Engineer: The target is a DUF4178 domain-containing protein from Erythrobacter sp. YT30: MIPRVSGFSIAELELREPDSGWGLFEIGQVNWSTESGRLDVVMSDNLGELCLSFVEPISFRSQDEGDMIDYWAVRQDEDIDVAPLYSIEKSAYLAGLSGNAVSSFNGKLSHWLVAGNNQCVEVITYAENCPTVVETERY

The starting nanobody is: DVQLQASGGGSVQAGGSLRLSCVASQNVLSEYTIGWYRQVPGSQRERVALISKGFILLAGSVEGRFTISRDNAKNSIYLQMNNLKPEDSAVYYCRAGGGNDYWGQGTQVTVSS

Here is the predicted structure of the unmutated complex.
């Protein structure tokens, strides 16, 4: 199974000027609220702070950045820019979640990768629940 | 080549709700980053909410109050604005961004205290 990776650059998110350099993001918080059903990942680089929000995640996990070797190999092979957020297709993580969540939704699931220099957070959501990005601080 | 028509503005008291609509002339909503900007006279347009294929972007000032959505069958995007505040008063413009920038006509939102 060879994953497919698509990155969402800061310029593509229209958060910063198109020719701005990429900072290395560091994840500072991972907040799960059972009350709101929302997972918030707070991350920052040298230019500012982002909050990435995932509504009603089916599954999520924190991973050491070094354990994501297969994703980084595909990113390099496909010349995909370094980014804070990726969409992953042909996901082994997703394949391992077959069963009740897949059958009850009668639709597609999405696999998201929040990439920090210190760690990564992977999130599985229903495909209709796009992540929401907010720039919470600009330095 | 893409034409955008915004509607749904009006006057409302603080705490109220409005729903803005933007209709595109072509079925291209799935390929463009589309959304809403607003402008108070004498200020630059500010980004409010965008929706793309893979993400939603919200201004911090409207997070939790505004929701952006789309209906590809109607070539439309919507901005549901709840718990409106006087500082939300502005002309709201829809925009489709990509290789070119396309802007709709503005729709006035006025929130009285």
């Amino acid at each position: 199974m060879i994953p497919r990776v698509s990155g969402f650059s800061i310029a593509e998110l229209e958060l910063r000027e198109p020719d701005s350099g990429w900072g290395l993001f560091e994840i500072g918080q991972v907040n799960w609220s059972t009350e709101s059903g929302r997972l918030d990942v707070v991350m920052s680089d040298n230019l500012g702070e982002l909050c990435l929000s995932f509504v009603e995640p089916i599954s999520f996990r924190s991973q050491d950045e070094g354990d994501m070797i297969d994703y980084w190999a595909v990113r390099q092979d496909e010349d995909i820019d370094v980014a804070p957020l990726y969409s992953i297709e042909k996901s082994a993580y997703l394949a391992g979640l077959s069963g009740n969540a897949v059958s009850s939704f009668n639709g597609k699931l999405s696999h998201w990768l929040v990439a920090g220099n210190n760690q990564c957070v992977e999130v599985i959501t229903y495909a209709e629940n796009c992540p929401t990005v907010v720039e919470t601080e600009r330095y | 080549d893409v034409q955008l028509q915004a509607s749904g503005g009006g006057s409302v008291q603080a705490g109220g709700s409005l729903r803005l609509s933007c209709v595109a002339s072509q079925n291209v909503l799935s390929e463009y980053t589309i959304g809403w900007y607003r402008q108070v006279p004498g200020s630059q347009r500010e980004r409010v909410a965008l929706i793309s294929k893979g993400f939603i972007l919200l201004a911090g000032s409207v997070e939790g109050r505004f929701t952006i959505s789309r209906d590809n069958a109607k070539n439309s995007i919507y901005l549901q604005m709840n718990n409106l505040k006087p500082e939300d008063s502005a002309v709201y413009y829809c925009r489709a961004g990509g290789g070119n920038d396309y802007w709709g006509q503005g729709t006035q939102v006025t929130v009285s205290s």

How does it sit?

Analyst: All structures and outcomes here are computed, not measured, and numbering runs sequentially along each chain. In CDR2, I56 and L58 pair their backbones with the target's P131 and V133, while F55 and L57 cover its F8, L13 and L15. The binder's Y37, R47, L50 and R95 gather around target E14, and its E63 forms a salt bridge with target R38. This design is our first reference.

Engineer: Does L50->Y/I56->L/L58->P reduce binding?

Analyst: Yes, predicted binding falls sharply, and no reliable pose emerges. Proline lacks the amide hydrogen used in strand pairing, so it could disrupt the link to target V133, though the other changes may contribute.

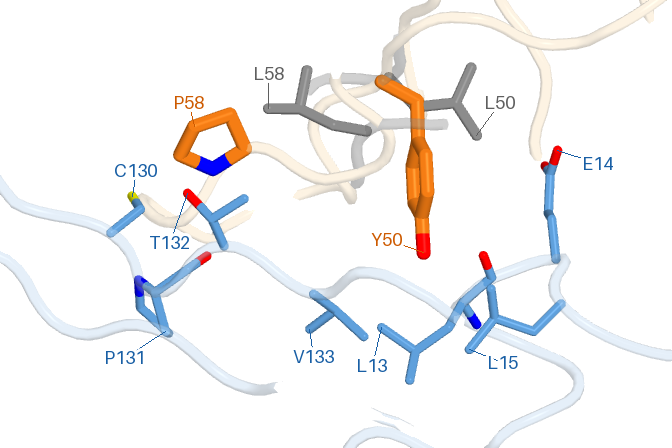
L50->Y and L58->P laid onto the earlier pose near target E14 and V133, with old side chains gray, new ones orange and target residues blue. In every panel, a dashed line is a polar contact in that particular model; the text follows the consensus of the predictions, so the two can differ.

Engineer: How would you describe the impact of S52->D?

Analyst: Negative, most likely. This CDR2 serine has no consistent target contact, and with aspartate the placement becomes uncertain. The contacts do not explain the loss.

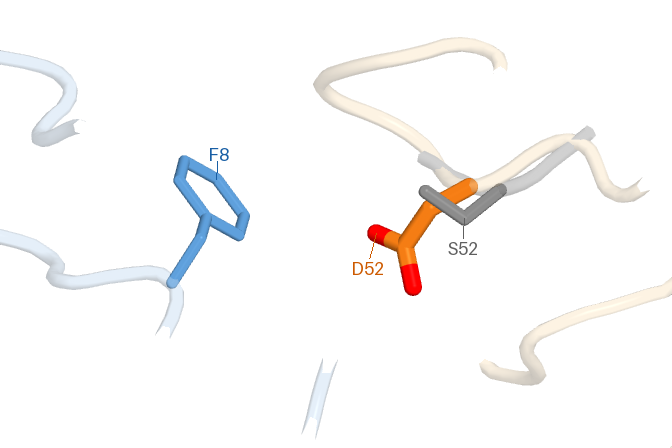
S52->D beside target F8.

Engineer: Characterise the effect of G54->R/L57->V.

Analyst: Very favourable: predicted binding improves greatly, making this the reference. Arginine rests against target F8, which glycine only grazed, while valine eases away from target L13 and L15. Either added surface or reduced crowding could account for the gain.

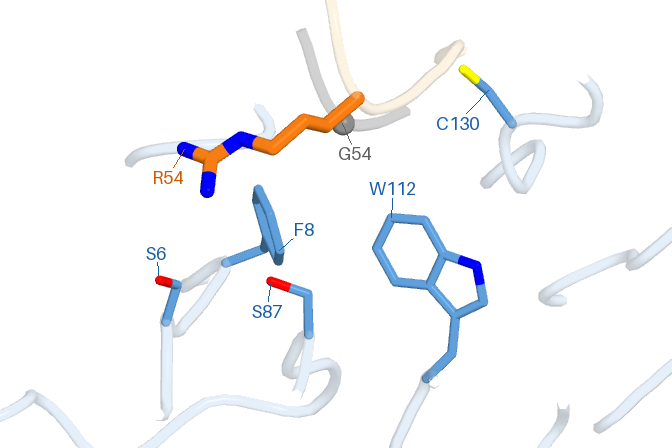
G54->R near target F8, W112 and C130.

Engineer: Is L50->K/A59->K an improvement or a regression?

Analyst: A large predicted regression, with no dependable pose. L50 lay against target E14, and A59 skimmed target V134. Lysine might seem a natural partner for glutamate, but R95 already serves it, and more charge may be hard to accommodate.

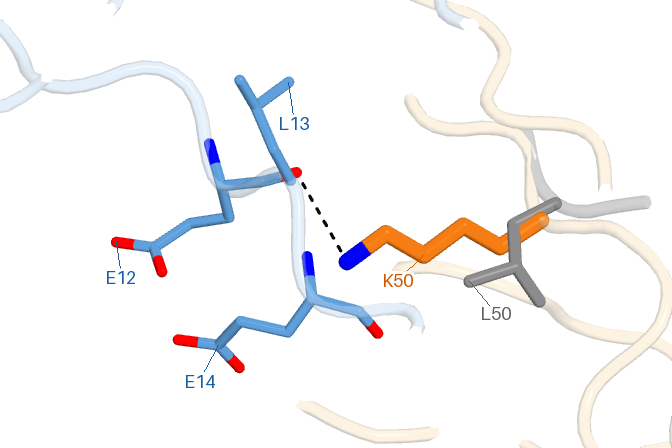
L50->K near target E12, L13 and E14.

Engineer: Is R54->L/R95->Y a poorer binder than the reference?

Analyst: Yes, far poorer in the prediction. Leucine keeps target F8 and adds W112, but tyrosine in CDR3 gives up the salt bridge to target E14, and the binder's Y37 loses its hydrogen bond there too. Leaving that carboxylate without those partners is the likelier cost.

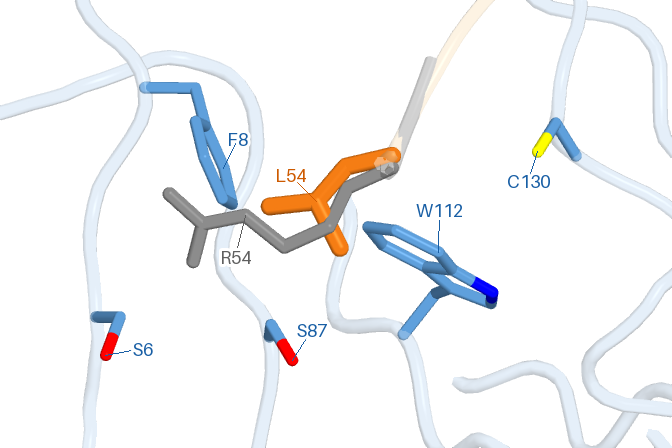
R54->L near target F8 and W112.

Engineer: Does L50->Y/R54->K/A59->P reduce binding?

Analyst: Yes, the predicted drop is large, and the complex cannot be placed reliably. Tyrosine adds bulk by target E14, lysine replaces the arginine on target F8, and proline constrains the backbone beside the paired strand. Any could be responsible.

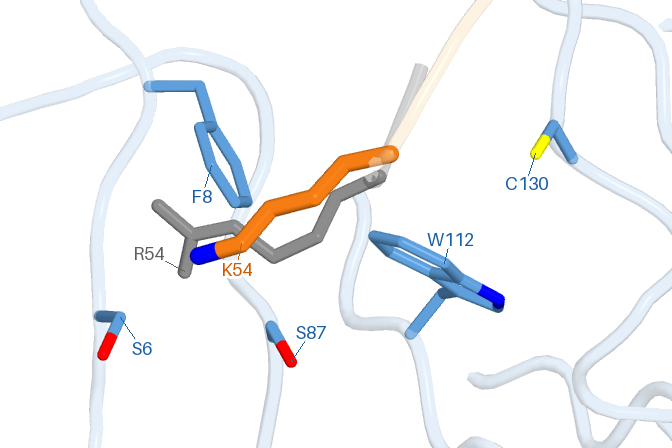
R54->K near target F8, S87 and W112.

Engineer: How would you describe the impact of F55->K/R95->K?

Analyst: Strongly negative, most likely, with no trustworthy pose. One lysine brings charge to the target's hydrophobic F8 and L13. The other preserves the charge facing target E14 but loses arginine's broad hydrogen-bonding group.

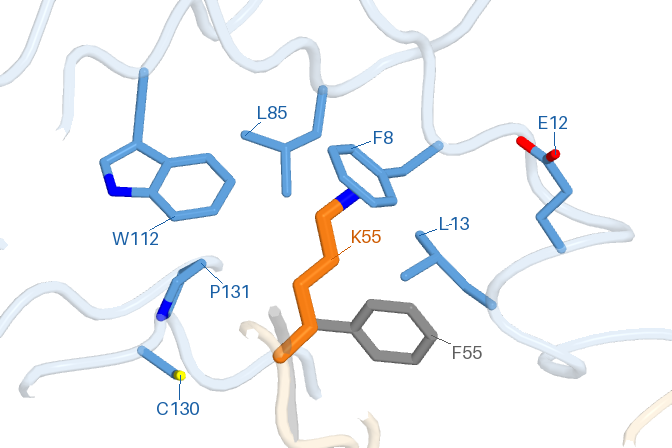
F55->K laid onto the earlier pose near target F8, L13 and W112.

Engineer: Characterise the effect of F55->V.

Analyst: Very favourable: modelled binding improves greatly, and this becomes the reference. Valine retains target F8 and L13 and also reaches L85 and W112. The binder's R54 leaves F8, but its T33 now meets target E14 and its S52 hydrogen-bonds to target E12. The smaller side chain apparently lets the loop seat more closely.

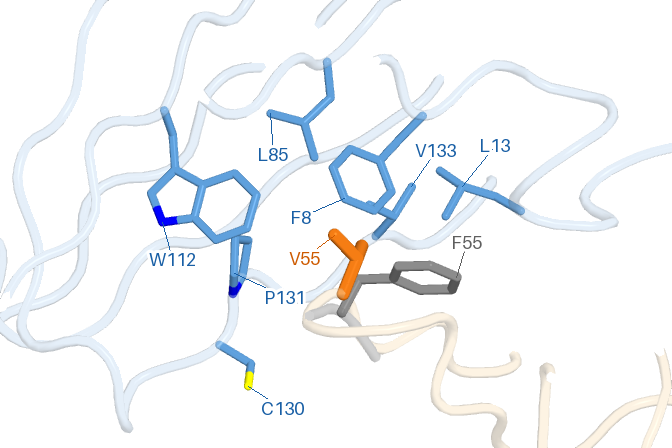
F55->V among target F8, L13, L85 and W112.

Engineer: Is S52->D/L58->Y/A59->L an improvement or a regression?

Analyst: A predicted improvement, and the new reference. Aspartate trades serine's hydrogen bonds for packing against target F8, E12 and L13, despite sharing E12's charge. Tyrosine preserves the contacts with target T132 and V133, L59 finds no lasting partner, and the binder's T33 leaves E14. Aspartate alone hurt earlier, so either its surroundings now suit it or the accompanying changes compensate.

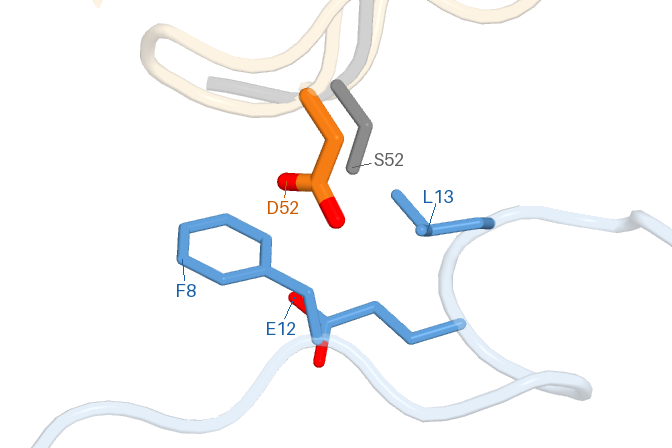
S52->D beside target F8, E12 and L13.

Engineer: Is I56->L/Y58->V a poorer binder?

Analyst: Yes, it is predicted to be poorer. The backbone pairing survives, as does packing on target C130 and T132, so the contacts offer no explanation. Side-chain shape along the strand may matter.

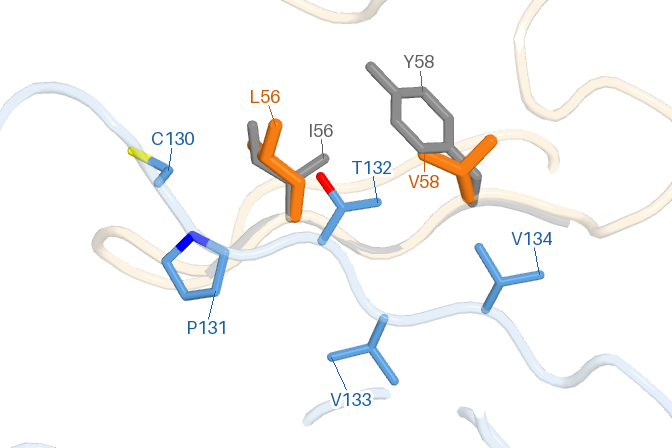
I56->L and Y58->V along target C130 to V134.

Engineer: Does R54->Y/V57->I/R95->G reduce binding?

Analyst: Yes, predicted binding drops steeply, leaving the pose unresolved. In the reference, R54 lies on target W112 and hydrogen-bonds to the backbone of A127, while V57 nestles against target L13, L15 and V133. Both sites are altered, and glycine cannot form the salt bridge to E14, so the cause is unclear.

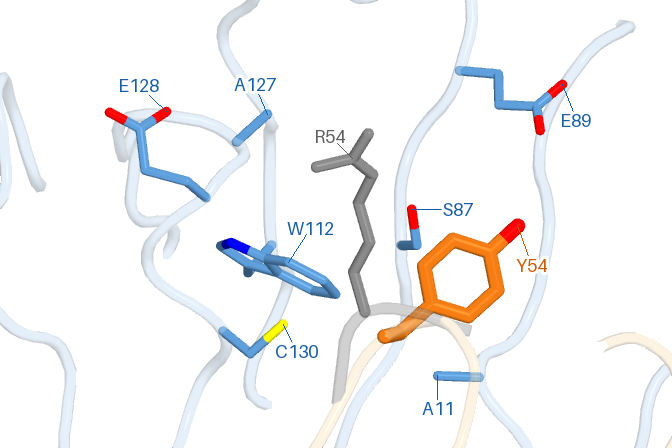
R54->Y near target W112, A127 and E128.

Engineer: How would you describe the impact of D52->N?

Analyst: Strongly negative, most likely. Asparagine removes the like charge near target E12, hydrogen-bonds to its backbone and keeps L13, but no longer packs on F8 or E12. That packing may matter more here than relieving repulsion.

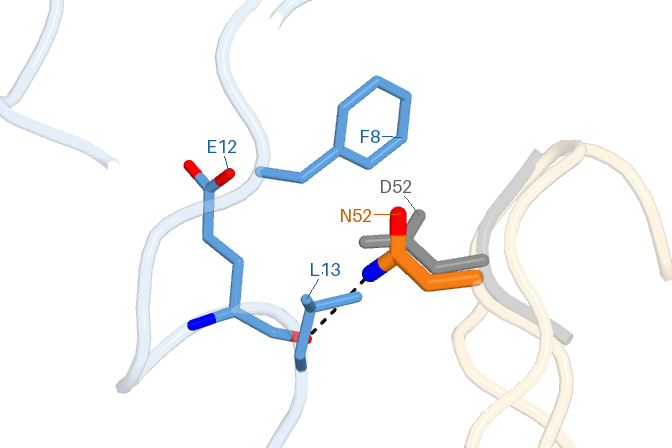
D52->N beside target F8, E12 and L13.

Engineer: Characterise the effect of L50->E/Y58->N.

Analyst: Very unfavourable: predicted binding suffers badly. Glutamate puts a negative charge beside target E14, the binder's Y37 loses its hydrogen bond there, and its D52 leaves target F8. Asparagine maintains the strand contacts, so repulsion is the more plausible cause, though it is not tested alone.

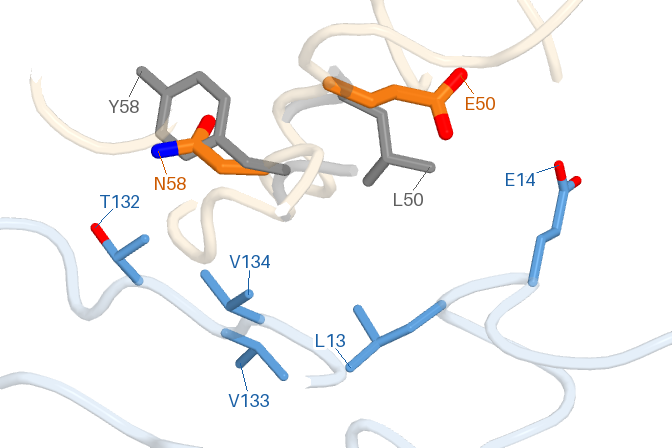
L50->E and Y58->N near target E14, T132 and V133.

Engineer: Is V55->L/I56->Q an improvement or a regression?

Analyst: A large predicted regression. Leucine gains target P131 but loses L13. Glutamine keeps the backbone pairing without packing on target C130 and T132. The binder's R54 finds a hydrogen bond to target S87, yet its D52 loses F8, E12 and L13, suggesting that the loop sits less snugly.

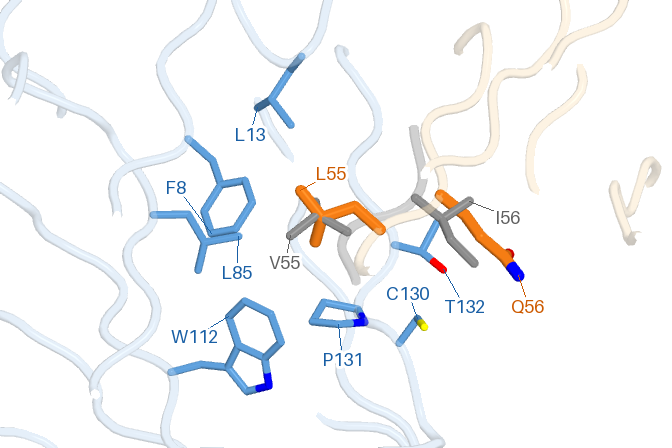
V55->L and I56->Q near target F8, L13, W112 and T132.

Engineer: Is V57->L a poorer binder?

Analyst: Yes, it is expected to be far poorer. Restoring leucine keeps target L15 and V133 but loses L13, and the binder's D52 comes away from target E12 and L13. The longer side chain probably holds the loop off that short helix, which hints that valine contributed to the earlier gain.

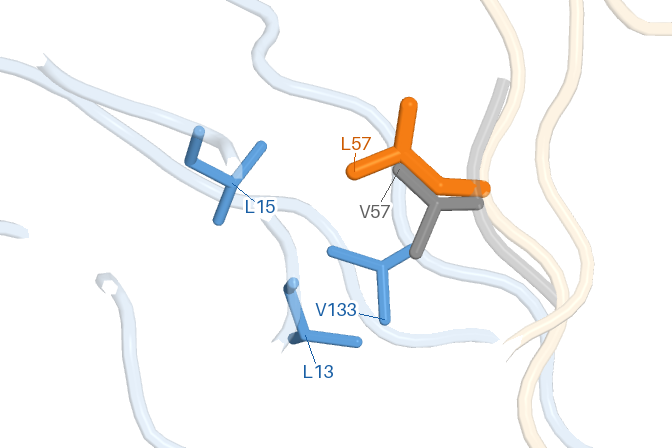
V57->L among target L13, L15 and V133.

Engineer: Does V55->D reduce binding?

Analyst: Yes, predicted binding falls heavily, and no credible pose remains. Aspartate is close to valine in size, but burying its charge among target F8, L13, L85 and W112 is presumably costly.

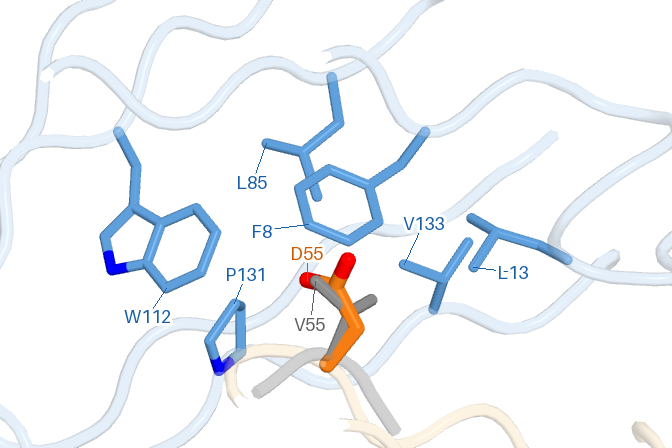
V55->D laid onto the earlier pose among target F8, L13, L85 and W112.

Engineer: Which design comes out best overall?

Analyst: The one carrying S52->D/G54->R/F55->V/L57->V/L58->Y/A59->L. Its interface is modelled with confidence, and its predicted binding far exceeds the start's. Its sequence is: DVQLQASGGGSVQAGGSLRLSCVASQNVLSEYTIGWYRQVPGSQRERVALIDKRVIVYLGSVEGRFTISRDNAKNSIYLQMNNLKPEDSAVYYCRAGGGNDYWGQGTQVTVSS

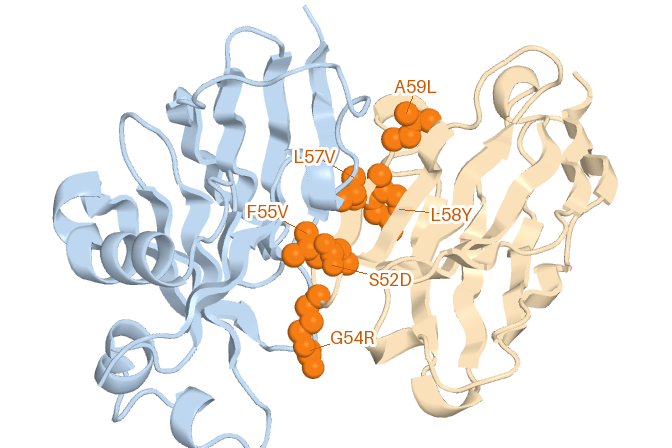
The final complex, with the target pale blue, the binder pale orange and the changed side chains as orange spheres.

Engineer: What does this target want from a binder?

Analyst: The predictions favour a closely seated CDR2 with compact hydrophobic side chains: V55 against target F8, L13, L85 and W112, and V57 against target L13, L15 and V133. Beside them, I56 and Y58 pair with the target's backbone at P131 and V133 and cover T132. R54 reaches target W112 and A127, though its benefit is never isolated. In this setting, position 52 prefers aspartate to asparagine.

They also favour keeping Y37, R47, L50 and R95 around target E14, with E63 facing target R38. They argue against charge or a large ring at 55, leucine at 57 and, from combined changes only, proline at 58 or 59 and replacing L50 or R95.